Refining a nanobody against a Capnocytophaga canis DUF1573 protein

The starting design is a 112-residue nanobody that sits against strands and loops of its target, a DUF1573 domain-containing protein from Capnocytophaga canis. Every structure and binding outcome here is computed, and none is measured.

Target sequence: MSYKYFLIFLFLLISCQEKKTKTGSVKQASRSVEYEVSEGVLEPKRNRIKIQNVKKGERLVQRFILSNTGTEMVRILGNDASCNCTEVLISKKEIQPTDTISVQMIIETSDKEVGNHNVNTVLTTNGKQKFYNLEIDFTVVTND

Starting nanobody: EVQLVESGGGLVQAGGSLRLSCVASGINVGSHDMAWYRQPPGNERDWVATISRDFIIRADSVKGRFTVSRDNAKNTLYLQMNSLEPEDTATYYCWDFKGNIWGQGTLVTVSS

The two are predicted to dock like this:
Amino acid sequence: MSYKYFLIFLFLLISCQEKKTKTGSVKQASRSVEYEVSEGVLEPKRNRIKIQNVKKGERLVQRFILSNTGTEMVRILGNDASCNCTEVLISKKEIQPTDTISVQMIIETSDKEVGNHNVNTVLTTNGKQKFYNLEIDFTVVTND
Amino acid sequence: EVQLVESGGGLVQAGGSLRLSCVASGINVGSHDMAWYRQPPGNERDWVATISRDFIIRADSVKGRFTVSRDNAKNTLYLQMNSLEPEDTATYYCWDFKGNIWGQGTLVTVSS
Repeated sequence: MSYKYFLIFLFLLISCQEKKTKTGSVKQASRSVEYEVSEGVLEPKRNRIKIQNVKKGERLVQRFILSNTGTEMVRILGNDASCNCTEVLISKKEIQPTDTISVQMIIETSDKEVGNHNVNTVLTTNGKQKFYNLEIDFTVVTND
Repeated sequence: EVQLVESGGGLVQAGGSLRLSCVASGINVGSHDMAWYRQPPGNERDWVATISRDFIIRADSVKGRFTVSRDNAKNTLYLQMNSLEPEDTATYYCWDFKGNIWGQGTLVTVSS
């Protein structure tokens, strides 16, 4: 019986024993997924867009571009828009070093009064900066 | 009006445990992304943990020792701190990013 087969046999026994789950208490199971931190750095090219002369009922489509200028992958964990009028589309949620993403905001203006408005979305990430605020200011005018 | 009130800080010996509470009013902690930060004496405010409806993330320095949770019925965010070290000495703040609202903080002092 060679030493090699003894080590393989011992490894299999240890694998069976490790399933005792003595480590499970830290993972409070109910039940957010836990993510790891990253040293990645998302940098937005801009974090605020201003639009004038929006006609009521117009559907606004605007994009924010963010780049990962760090050395690790960054994950977007979630987003939260300021009003139900806003849909947020994110091109991908895992951003490799040197890569970019787009965050598209689609705003329905049917229920917006004439005048100035602000909408935003907040991104939550695992990178060096945890939260990003992306804002759109727009002015609604009358339709002819 | 949104308010966050932290409590549960105090003096504890190294190796000890504390549970911090953040009671919210004017928001629903179950639907907001919330965070714990801490400010060591004479230092900048450091991120500790984030909790949302769908995820948790903790700083590497507190993994295995700190647990973040919430009780939606009490509208309260918790930070359970175990195996405390002198380096954990700080004023601890809860934070609601969407509203940009901070609590007043609660001081934790860990003695050797």

Residues are numbered sequentially along each chain, not by an antibody scheme. The binder's CDR2 runs alongside a target loop, with D54 and I56 hydrogen bonding backbone to backbone with target V33, and I56 also with Y35. From CDR3, W95 and F97 rest on target F131, while framework W47 meets target V37 and K130. Each variant changes the binder and builds on the best design so far.

The first change is R58Y, in CDR2, where the arginine forms a salt bridge with target E34. Carrying R58Y, the modelled complex appears far less stable than the starting design. The variant cannot be placed reliably on the target, possibly because a neutral tyrosine cannot replace the charge pairing. R58 stays.

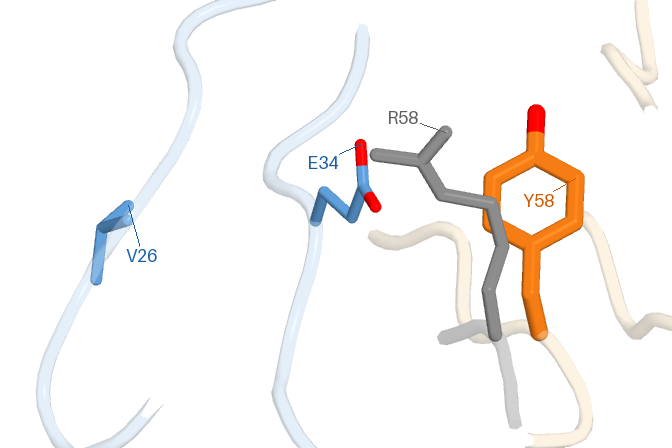
R58Y near target V26 and E34, with the old side chain gray, the new one orange and target residues blue. These views use one predicted model apiece and draw its polar contacts as dashes; the text goes by what most predictions agree on, which may be fewer bonds.

I57V shortens a CDR2 side chain that lies against target Y35, E36, V37, L77 and N126. Computationally, this variant binds comparably to the starting design. Valine keeps only the V37 contact, which suggests that the extra reach of isoleucine adds little. With nothing gained, I57 is retained.

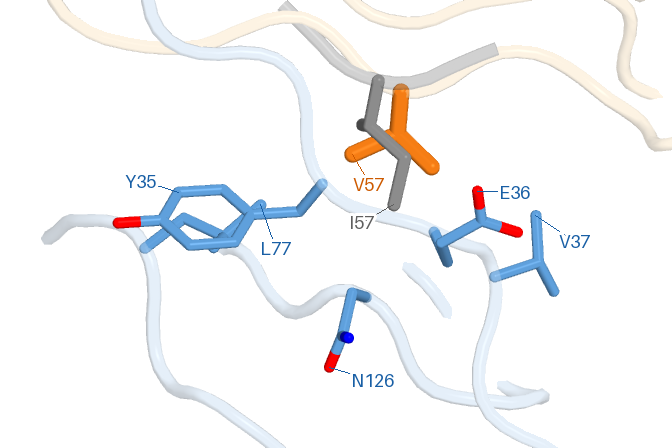
I57V with target Y35, E36, V37, L77 and N126.

A35F and I56Y are examined together. Binder A35, in CDR1, just grazes target F131, while I56 touches target S32 besides making its backbone bonds. Predicted binding is greatly diminished, and the pair is dropped. No dependable pose emerges. Either new ring could crowd the interface, but their effects cannot be separated.

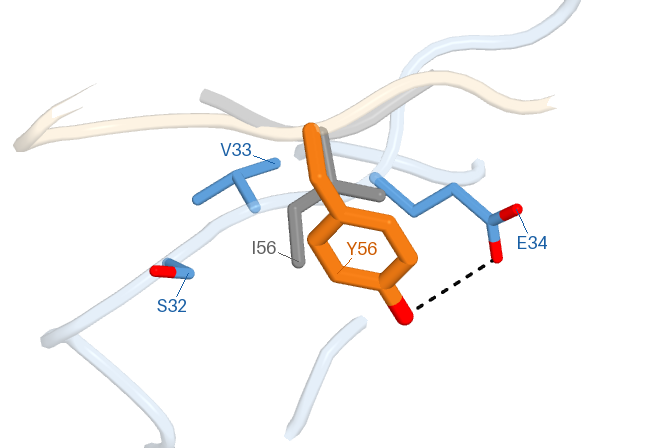
I56Y beside target S32, V33 and E34.

R58T puts a small polar residue in place of the arginine that pairs with target E34. One would expect this variant to bind far more weakly than the starting design, so it is set aside. Its placement is uncertain. Since a large and a small neutral replacement fare alike, the lost positive charge is the likely common cause.

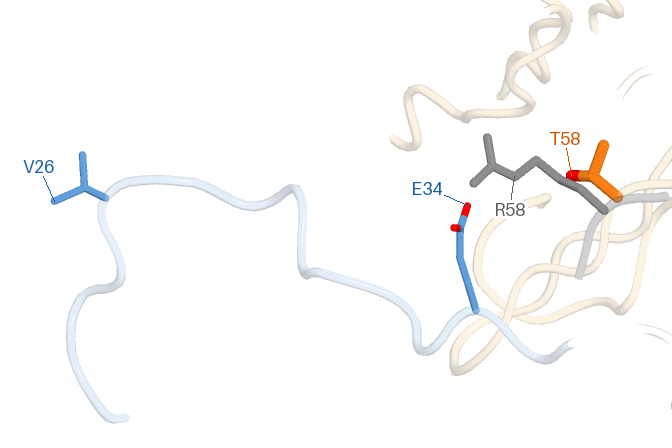
R58T near target V26 and E34.

The next variant combines F55L and F97D. In CDR2, F55 lies against target Y35, L77 and T124, and in CDR3, F97 covers target V122 and F131. The modelled complex appears much less stable than the starting one, and neither change is kept. There is no trustworthy pose to inspect. Losing the ring at 55 or putting a charge against a hydrophobic patch could each be costly.

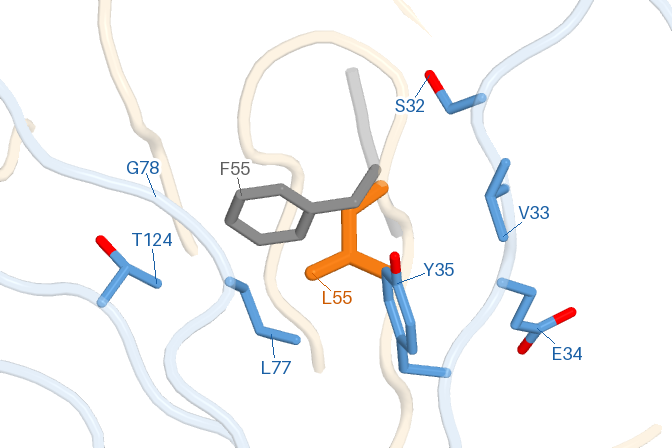
F55L, laid onto the earlier design's pose, with target S32 to Y35, L77, G78 and T124.

F55V and F97Y alter the same hydrophobic contacts, shrinking one side chain and adding a hydroxyl to the other. Computationally, this variant binds very unfavorably compared with the starting design and is discarded. Its position on the target is unresolved. Valine may be too small, or the hydroxyl poorly accommodated, and the pairing leaves both possibilities open.

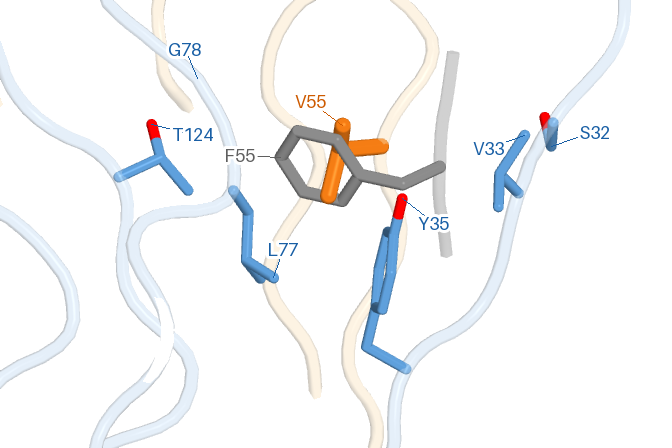
F55V with target S32, V33, Y35, L77, G78 and T124.

D54E and K98R each preserve a charge. D54 bonds to target V33 through its backbone, and K98, in CDR3, lies against target D80 in a salt bridge. Predicted binding is essentially unaffected. Those interactions survive, and R98 adds a hydrogen bond to the backbone of target A81, while binder I56 loses touch with S32. These conservative changes seem to leave the main chemistry intact, and the starting design remains the reference.

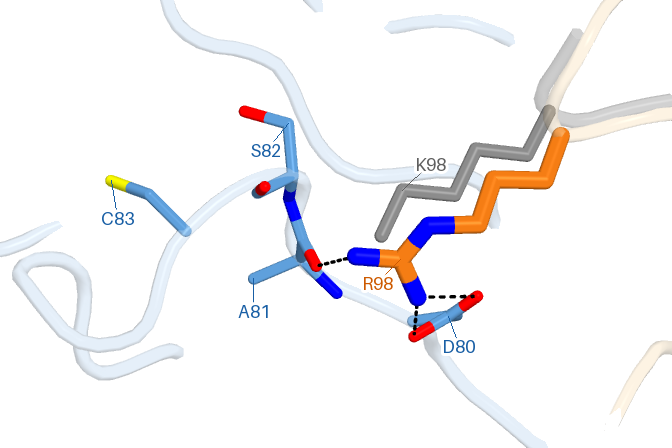
K98R beside target D80, A81, S82 and C83.

F97L, on its own, replaces the ring covering target V122 and F131 with a branched aliphatic chain. One would expect this variant to bind more tightly than the starting design, and it becomes the best design so far. Leucine keeps F131 but leaves V122, and binder D33 loses a hydrogen bond to target T124. These losses do not explain the gain, though a smaller hydrophobic residue may fit more comfortably.

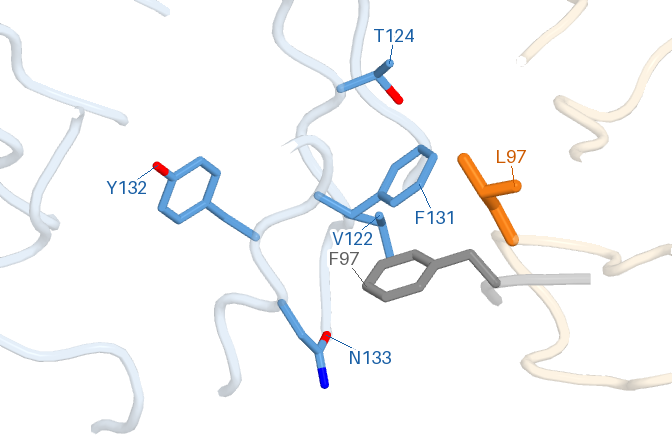
F97L with target V122, T124, F131, Y132 and N133.

F55Y and L97I come next, at the ring touching target Y35, L77 and T124 and the leucine touching F131. Carrying both, the modelled complex appears more stable than the best design so far, and both go forward. Y55 holds Y35 and L77 but not T124, while I97 reaches V122 as well as F131. Elsewhere, binder T50 eases away from target F131, I56 loses contact with E34, and K98 loses its salt bridge to D80. Fuller coverage of the hydrophobic patch may help, but neither change can be credited alone.

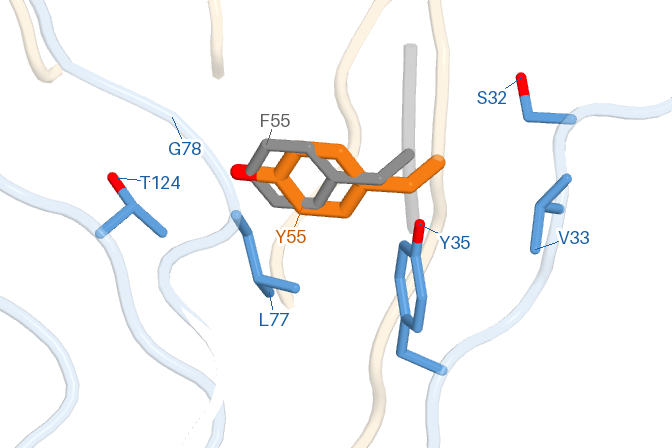
F55Y with target S32, V33, Y35, L77, G78 and T124.

S52E changes a CDR2 serine that only brushes target S32. Computationally, the variant binds far less favorably than the best design so far, so the serine stays. The prediction settles on no reliable pose. So faint an original contact explains little, but a longer, charged side chain might disturb the shape of CDR2.

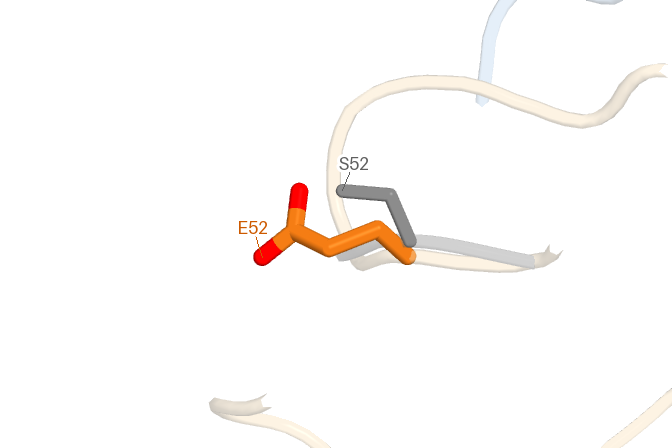
S52E, with no target residue close enough to be drawn.

T50M lengthens a CDR2 residue that now makes only glancing contact with target T124 and F131. Predicted binding is sharply diminished, and T50 is kept. Methionine does press against both residues, and binder I56 regains target E34, but the nanobody shifts. The larger side chain probably makes its contacts at the expense of the overall fit.

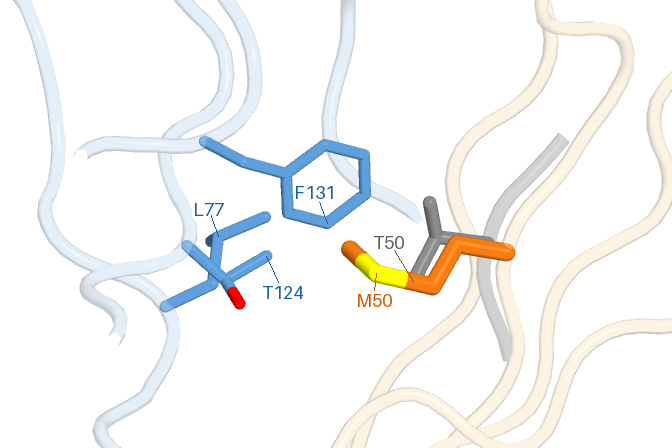
T50M with target L77, T124 and F131.

Y55L removes the ring that rests on target Y35 and L77. One would expect this variant to bind much more weakly than the best design so far, and it is not adopted. Leucine touches both residues and V33 too, but the binder moves. Its D33 gains hydrogen bonds with target D80 and T124, and its S52 meets L77. Meanwhile W47 loses target F131, I57 loses Y35, and R53 loses a backbone hydrogen bond to S32. Together with the earlier leucine and valine variants, this suggests that a ring at 55 helps seat CDR2.

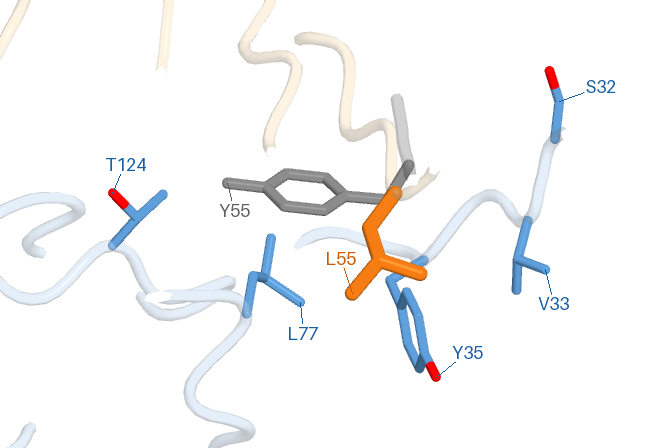
Y55L with target S32, V33, Y35, L77 and T124.

S52N and I57Y enlarge the serine that skims target S32 and the isoleucine nestled among Y35, E36, V37, L77 and N126. The modelled complex appears far less stable than the best design so far, and both changes are dropped. No clear pose is found. Position 57 tolerated shrinking and may lack room for a ring, but the change at 52 could equally be responsible.

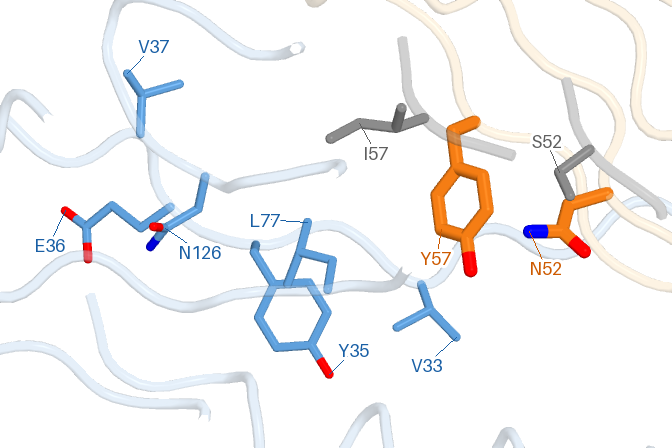
I57Y and S52N with target V33, Y35, E36, V37, L77 and N126.

D33N alters a CDR1 aspartate that sits close to another negative charge, target D80. Computationally, the variant binds favorably compared with the best design so far and takes its place. N33 rests against D80 and hydrogen bonds to it. The likely reason is that an amide of nearly the same size removes the repulsion and supplies a hydrogen bond donor.

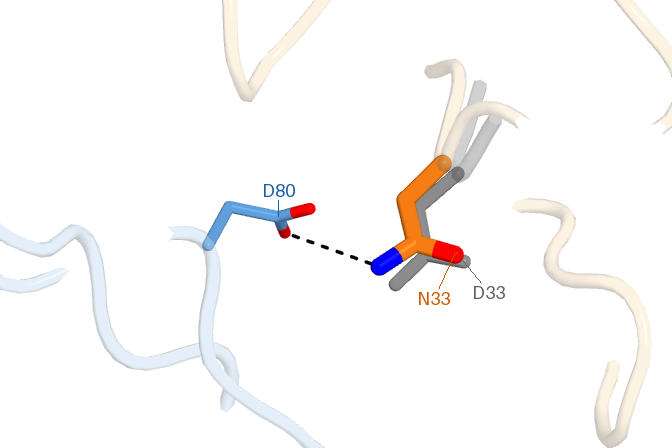
D33N beside target D80.

A35G removes the binder methyl group that grazes target F131. Predicted binding is greatly diminished, so alanine stays. Glycine makes no lasting target contact, although binder S52 gains a backbone hydrogen bond to target S32, I56 touches S32, and Y55 reaches T124. The contacts do not account for so large a drop, and glycine may instead loosen the nanobody's own structure.

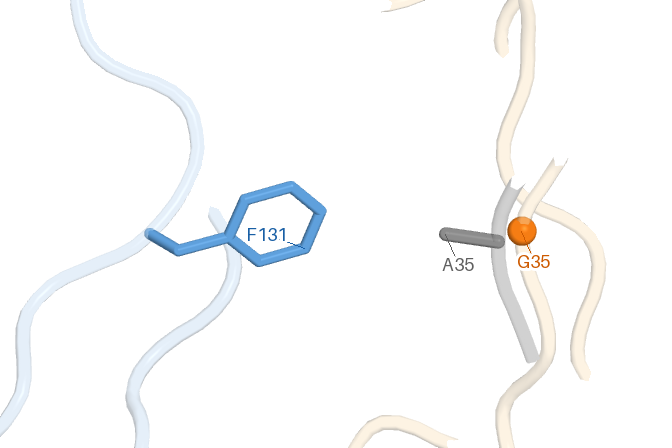
A35G beside target F131.

The best design overall carries D33N, F55Y and F97I. It is predicted to bind far better than the starting design, with a confidently modelled interface.

Final nanobody: EVQLVESGGGLVQAGGSLRLSCVASGINVGSHNMAWYRQPPGNERDWVATISRDYIIRADSVKGRFTVSRDNAKNTLYLQMNSLEPEDTATYYCWDIKGNIWGQGTLVTVSS

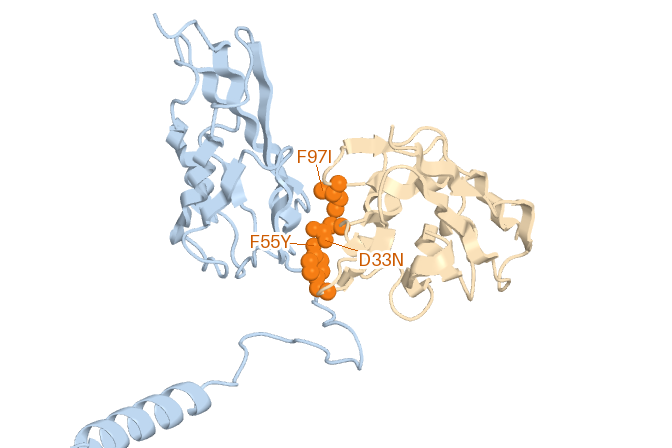
The final complex, with the target pale blue, the binder pale orange and the side chains that differ from the start as orange spheres.

The predictions favor a binder whose CDR2 backbone, at 54 and 56, pairs with the target loop at V33 and Y35. They favor an aromatic ring at 55 against target Y35 and L77, isoleucine or valine at 57 against V37, and arginine at 58 opposite E34. Around target F131, binder Y37, W47 and W95 supply aromatic surface, and leucine or isoleucine suits 97. Near target D80, the neutral donor N33 is preferred to an acid.

The predictions argue against neutralizing 58, removing the ring at 55, or placing methionine at 50, glutamate at 52 or glycine at 35. Rings at 35, 56 and 57, and aspartate or tyrosine at 97, are also suspect, though each was tried only alongside another change. Added contacts that come with a shift in the nanobody's position are not favored against this target.